Mutations in a minibinder against quinol monooxygenase YgiN

The target is quinol monooxygenase YgiN from Bacteroidota.

Target sequence: MQQLTLAIKFTAPAEKREEFKQILTDLFITISNEKNFVNATIHEGIQNINEFLVYETWNDNLGDFLSIQMKKPYAVQFESTLDALKIVREPAAYSPFAHFGTHKISE

Starting binder sequence: DEEEDEELLEKLYSFLARKLIKAFKKKKEKGEKPPTKKEAKKIVDKAVDEFAKKYSGGDDPEEMKKLLKKLMKEYGFEYFFDFLFQILQNSQ

Predicted structure:
Amino acid sequence: MQQLTLAIKFTAPAEKREEFKQILTDLFITISNEKNFVNATIHEGIQNINEFLVYETWNDNLGDFLSIQMKKPYAVQFESTLDALKIVREPAAYSPFAHFGTHKISE
Amino acid sequence: DEEEDEELLEKLYSFLARKLIKAFKKKKEKGEKPPTKKEAKKIVDKAVDEFAKKYSGGDDPEEMKKLLKKLMKEYGFEYFFDFLFQILQNSQ
């Protein structure tokens, strides 16, 4: 079984950052129920709070992941939202080869 | 039938992704610059034609191509393409 990790940096305009943070959180609530979803962590930038970093891992290869996920209505809506809010996105794809630790985010 | 259309689109997107991934991989293996966005769009156009011929069984690929283009427009193909292109470009 092949795994895929996407590392995606998002940069939001300052006036849109709180709205985008909520949208991003809501997206991952939805997609965490997907069959091939493994896990994800969403990070807020320490030096620039308008930056967000997502690490998300799937039991897919890149082609199958995109063909399955990008055609879904909530994914199309998310892409439209990135355009409307002028969110800048910088994605990269990786093959995970090791995993360590478990943790929960502090409430 | 929306479920059949979604399954067809999934197969199409998988085919297109494989074609683009392969093209970027070949350029990297040769130490060449990755395809430009314009070159990538040409690869997609050619792949859509190829998919239409294979999926129609050779009978009426023009009608299949019309259906594929309609579905691509309805299901946000430009978003799919832009995202995949960004991933491949950044993963060089």

However plausible they seem, the structures and binding effects described here are predictions, not measurements.

1. Problem: How does the starting binder respond to Q to W at position 86, in helix 4? Solution: It is predicted to bind worse. Glutamine hydrogen-bonds to the backbone of target R89 and rests against P91. Tryptophan yields no reliable bound structure, perhaps because its bulky ring fits poorly beside this strand. The starting design stays.

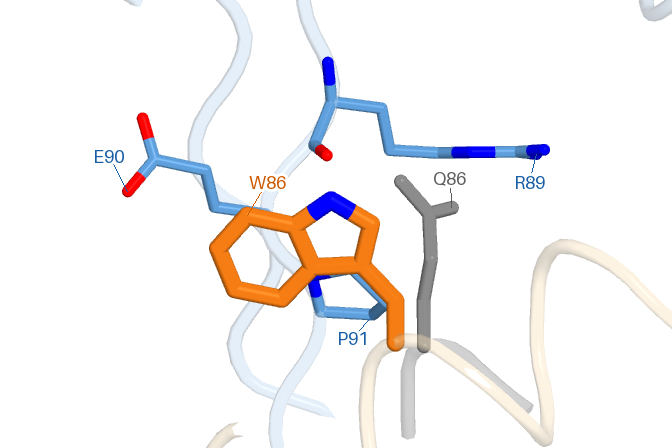
Q to W at position 86 near target R89, E90 and P91, with the old side chain gray, the new one orange and target residues blue. Only one of the repeated predictions is pictured each time, with dashes for its possible hydrogen bonds; the text counts only contacts that most of the models share.

2. Problem: What does F to W at position 83, also in helix 4, do? Solution: Computed binding goes down. Phenylalanine nestles among target L6, I8, L66, M70, R89 and P91. With tryptophan the binder cannot be placed confidently, suggesting that this largely hydrophobic pocket has little spare room.

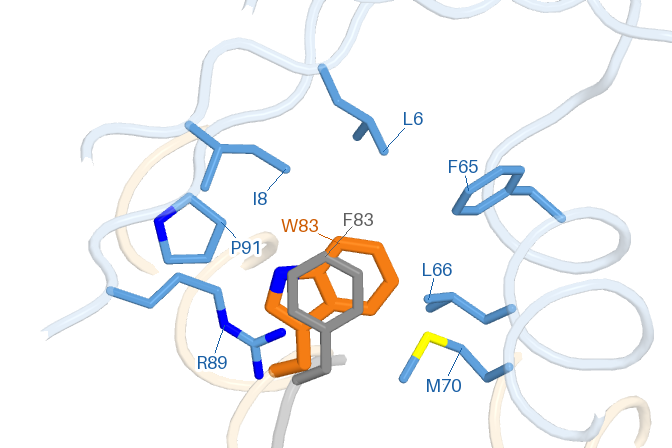
F to W at position 83 among target L6, I8, L66, M70 and P91.

3. Problem: What follows from E to M at position 10, in helix 1? Solution: The mutation is predicted to diminish binding. Glutamate lies against target S67, I68 and K71. Methionine loses S67, while binder Y79 loses target V76 and S80. A negative charge may suit the neighboring target lysine better.

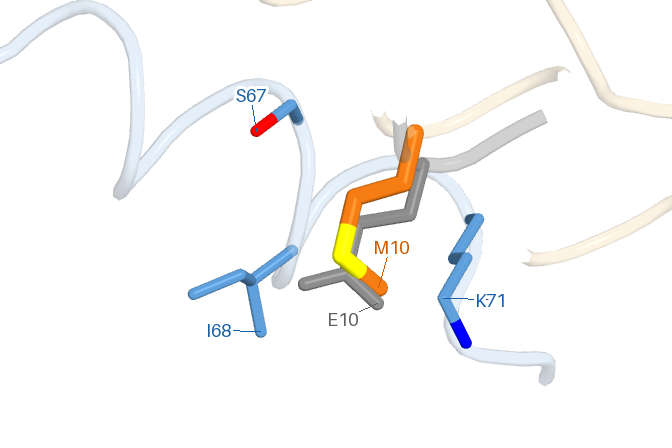
E to M at position 10 beside target S67, I68 and K71.

4. Problem: How does L to V at position 84, in helix 4, fare? Solution: Predicted binding is about the same. The shorter valine keeps target L66 but no longer reaches L62, so that contact seems dispensable. Leucine is retained.

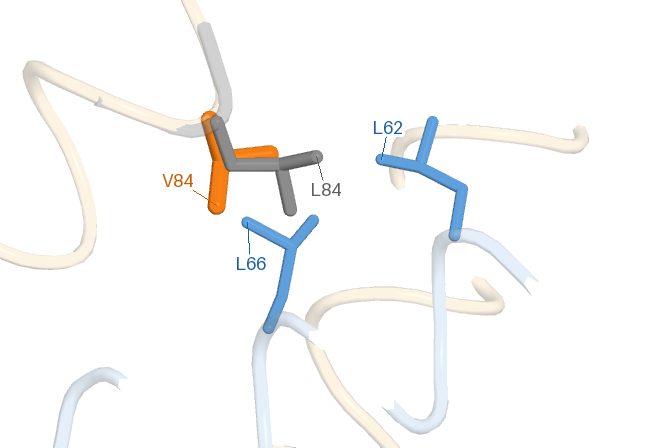
L to V at position 84 with target L62 and L66.

5. Problem: What happens with L to F at position 9 and Y to M at position 13, in helix 1, plus N to D at position 90, in helix 4? Solution: This design is predicted to bind worse. Binder F9 gains target K71 and M13 keeps target S67, but D90 lacks asparagine's hydrogen bond to the target P91 backbone. Aspartate's side chain cannot donate such a bond, a possible cause, though no mutation is tested separately.

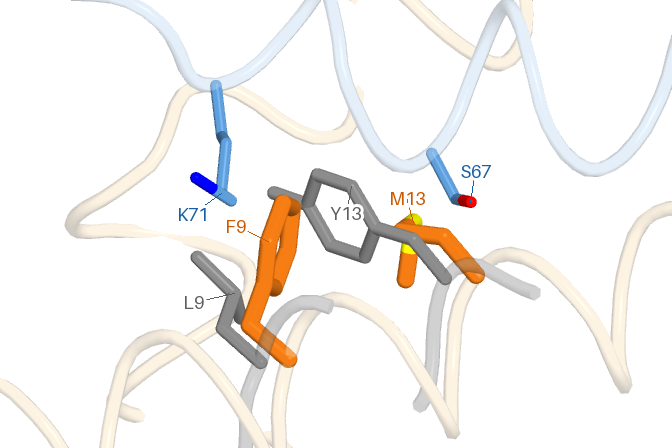
Y to M at position 13 and L to F at position 9, with target S67 and K71.

6. Problem: What comes of E to M at position 6 and A to N at position 17, in helix 1, with L to K at position 84? Solution: Computed binding drops sharply, and no dependable complex emerges. Originally, binder E6 grazes target K71, A17 sits against target G63, and L84 meets target L62 and L66. Crowding the glycine or burying a charge among leucines could each be responsible.

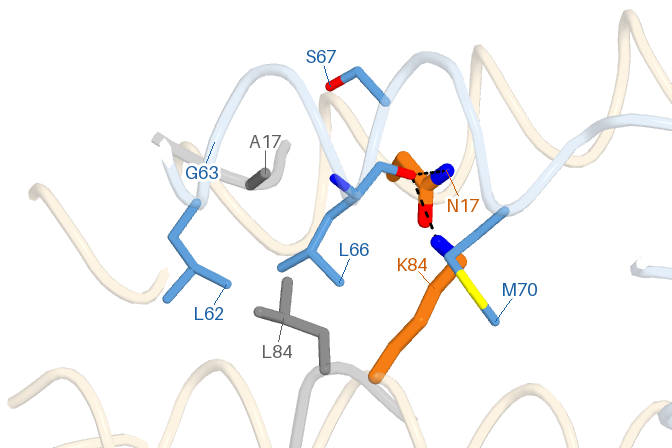
L to K at position 84 and A to N at position 17, near target L62, G63 and L66.

7. Problem: What about Y to M at position 13, D to E at position 45 (helix 2) and Y to V at position 79 (helix 4)? Solution: Predicted binding hardly changes, and none is kept. Binder M13 still meets target S67, and position 45 makes no lasting contact. Tyrosine at 79 spans target V76, E79 and S80, whereas valine reaches only E79, a loss apparently tolerated in this combination.

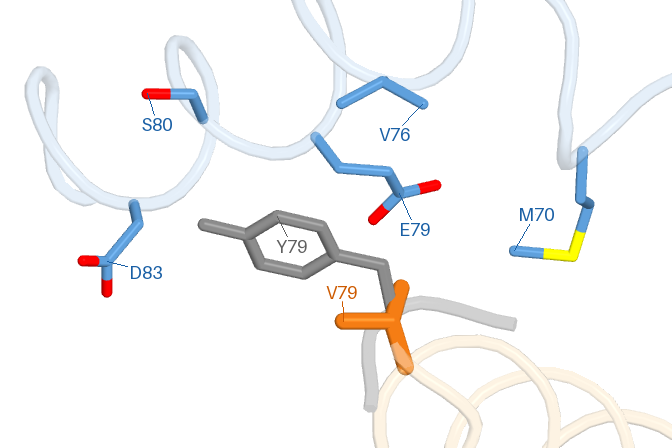
Y to V at position 79 facing target V76, E79 and S80.

8. Problem: How does Y to F at position 79 compare with the best design so far? Solution: It is predicted to bind worse. Without its hydroxyl, the ring keeps target E79 but loses V76 and S80. Valine loses the same contacts in design 7 without a net penalty, so they do not fully explain this result.

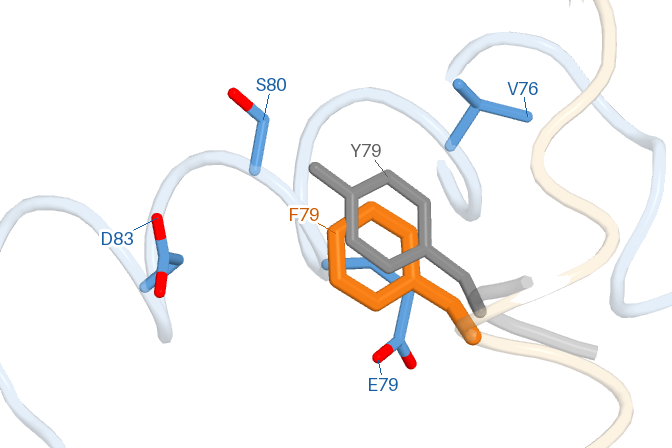
Y to F at position 79 facing target V76, E79 and S80.

9. Problem: What is the effect of E to A at position 10? Solution: Computed binding falls. Alanine only brushes target S67 and loses I68 and K71, probably lacking both the reach and the charge for this site.

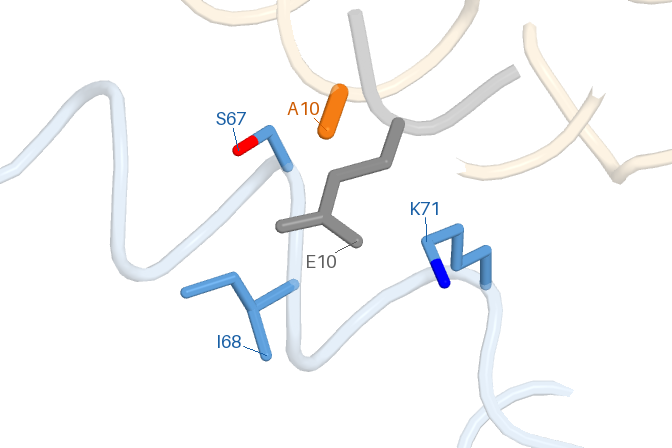
E to A at position 10 near target S67, I68 and K71.

10. Problem: And E to S at position 10? Solution: This is predicted to diminish binding too. Serine merely skims target S67 and K71 and misses I68, so polarity alone does not appear to replace glutamate.

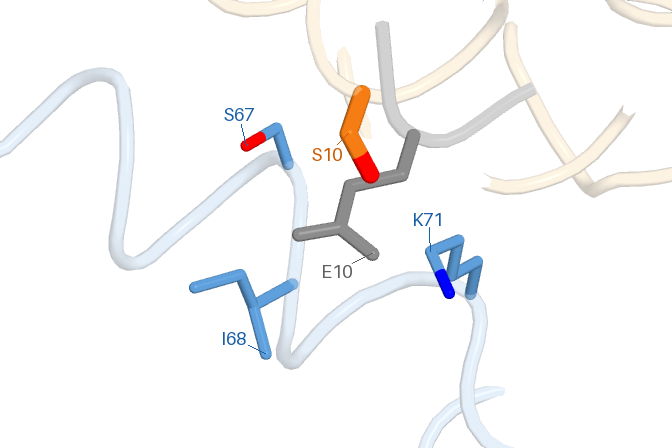
E to S at position 10 near target S67, I68 and K71.

11. Problem: What results from I to M at position 21, in helix 1, with F to M at position 80 and Q to E at position 86, in helix 4? Solution: Together they are predicted to boost binding, and all are carried forward. Position 86 trades its hydrogen bond to the target R89 backbone for a salt bridge with that arginine, still touching P91. Binder M21 has little contact with target L62, and M80 keeps target L66 but loses M70. The charge pair may drive the gain, but it is not isolated.

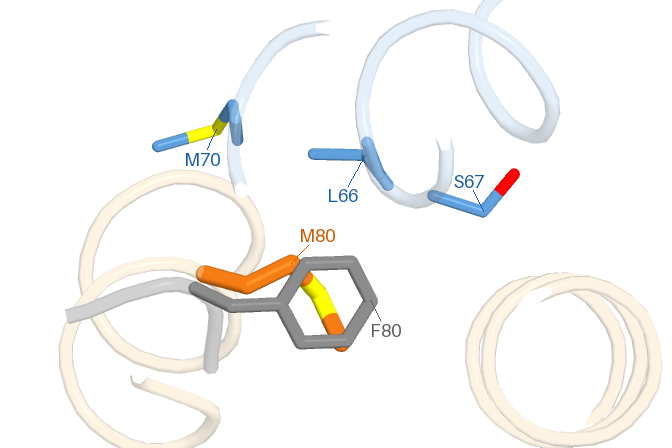
F to M at position 80 beside target L66, S67 and M70.

12. Problem: How do E to D at position 10, F to Y at position 83 and E to G at position 86 affect design 11? Solution: The result is predicted to bind far worse. Binder D10 keeps the salt bridge that E10 now makes with target K71, but not its packing. Binder Y83 loses target L6, I8 and F65, and G86 loses the bridge to target R89. A hydroxyl in an oily pocket and a flexible glycine in a helix may both contribute.

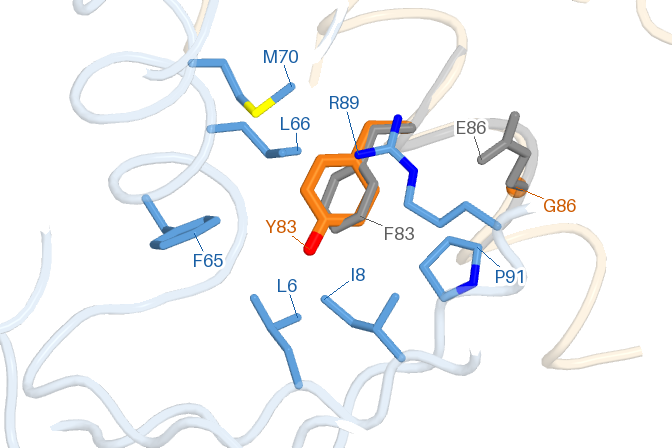
F to Y at position 83 and E to G at position 86, with target L6, I8, R89 and P91.

13. Problem: What does E to P at position 86 do? Solution: Computed binding goes down. Proline still touches target P91 but cannot pair with R89, and binder N90 loses its hydrogen bond to the target backbone. The missing charge and a distorted helix are plausible causes.

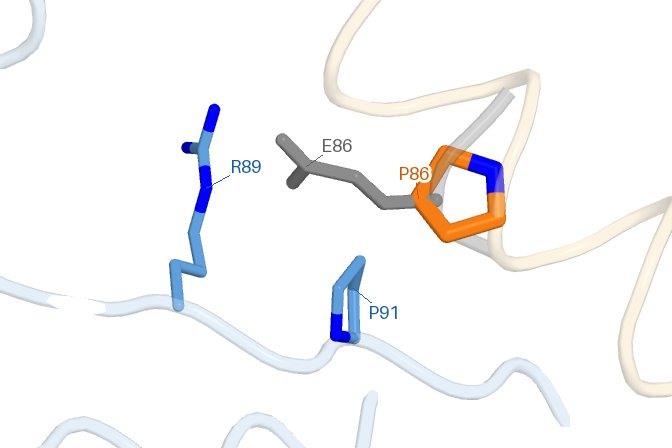
E to P at position 86 beside target R89 and P91.

14. Problem: How does S to Q at position 91, near the end of helix 4, fare? Solution: The design is predicted to bind better and becomes the best design so far. Serine has no steady contact here, whereas glutamine lies along target A92 and A93 and hydrogen-bonds to the A93 backbone. Its extra length probably helps it engage the strand.

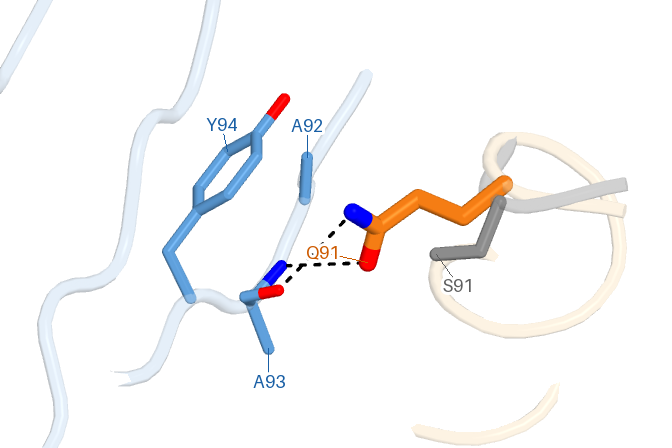
S to Q at position 91 alongside target A92, A93 and Y94.

15. Problem: What happens with Y to M at position 13, M to F at position 80 and Q to S at position 91? Solution: They are predicted to diminish binding greatly. Binder M13 keeps target S67, and F80 adds target M70. Serine retains the hydrogen bond to target A93 but loses the packing along that strand, while binder E10 loses target S67 and I68. These losses may matter, though no single mutation can be blamed.

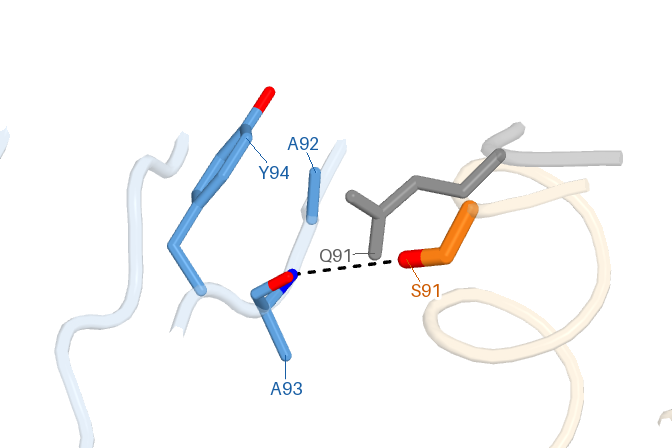
Q to S at position 91 alongside target A92, A93 and Y94.

16. Problem: What follows from G to H at position 76, in a binder loop? Solution: Computed binding goes up, and the mutation is kept. Glycine makes no stable contact, while histidine leans on target V76, plausibly covering more hydrophobic surface. Elsewhere, binder M80 gains target M70, although binder E10 and I87 lose target I68 and A93, respectively.

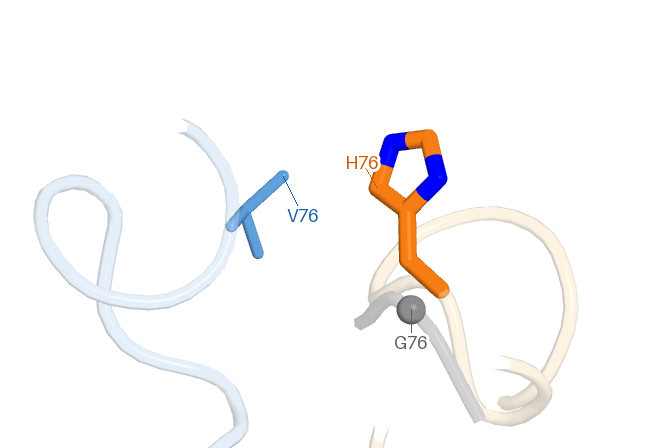
G to H at position 76 next to target V76.

17. Problem: What does Y to V at position 79 do to design 16? Solution: Predicted binding stays roughly level, and tyrosine remains. Valine keeps target V76 and E79 and adds M70 and A75. However, binder D82 now lies near target E79, and their repulsion may offset the added packing.

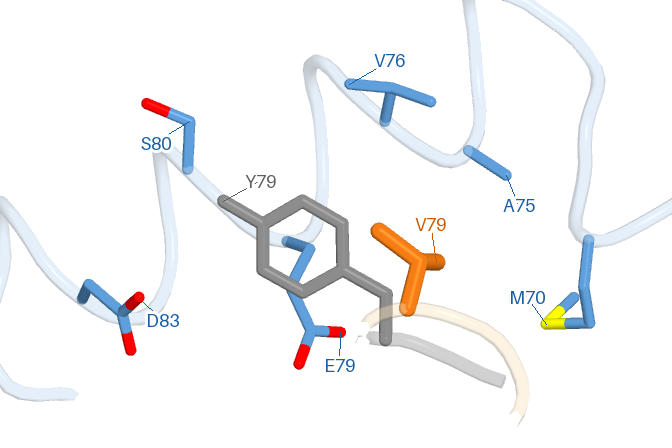
Y to V at position 79 with target M70, A75, V76 and E79.

18. Problem: What about A to M at position 40, in helix 2? Solution: Computed binding is essentially unchanged, presumably because neither residue steadily touches the target. The mutation is not kept.

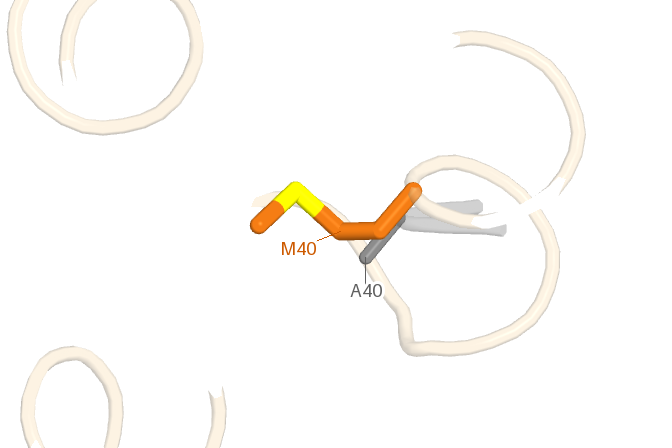
A to M at position 40, with no target residue close enough to draw.

19. Problem: How does L to Y at position 9 fare? Solution: The design is predicted to bind worse. Leucine by now touches target K71, as does tyrosine, and binder E6 even gains a salt bridge to that lysine. The contacts do not explain the decline.

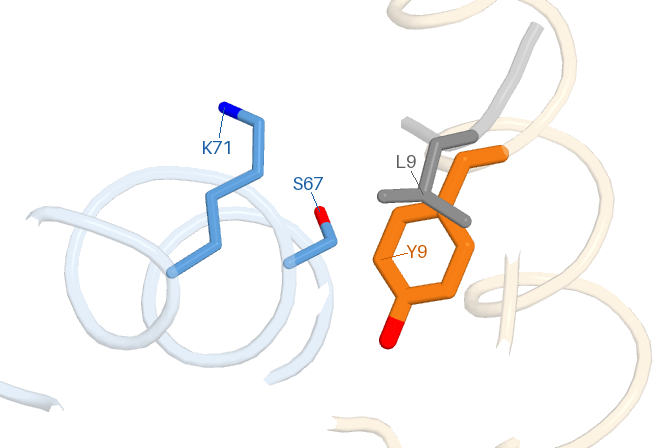
L to Y at position 9 near target S67 and K71.

The best design overall is design 16, predicted to bind far better than the start. It carries the new binder residues M21, H76, M80, E86 and Q91.

Final binder sequence: DEEEDEELLEKLYSFLARKLMKAFKKKKEKGEKPPTKKEAKKIVDKAVDEFAKKYSGGDDPEEMKKLLKKLMKEYHFEYMFDFLFEILQNQQ

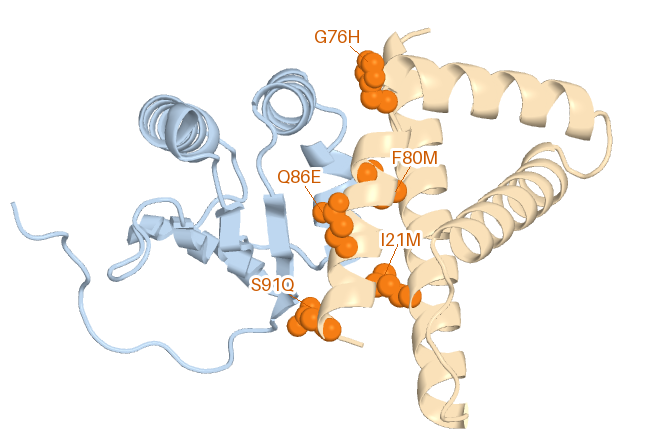
The final complex, with the target pale blue, the binder pale orange and side chains that differ from the start as orange spheres.

Against this target, the predictions favor an interface carried mainly by binder helix 4. Phenylalanine at 83 fills the pocket around target L6 and I8, with hydrophobic residues at 80 and 84 covering target L66 and at 87 meeting target P91. Along the target's strands, they favor glutamate at 86 to pair with R89, asparagine at 90 to bond to the P91 backbone, and glutamine at 91 to reach A92 and A93. Outside helix 4, glutamate at 10 suits target K71, and histidine at 76 suits target V76.

Binder positions 79 and 84 tolerate valine. The predictions disfavor tryptophan at 83 or 86, proline at 86, phenylalanine at 79, tyrosine at 9 and the uncharged replacements tried at 10. Lysine at 84, tyrosine at 83, glycine at 86 and aspartate at 90 also look risky, though each appears only alongside other mutations.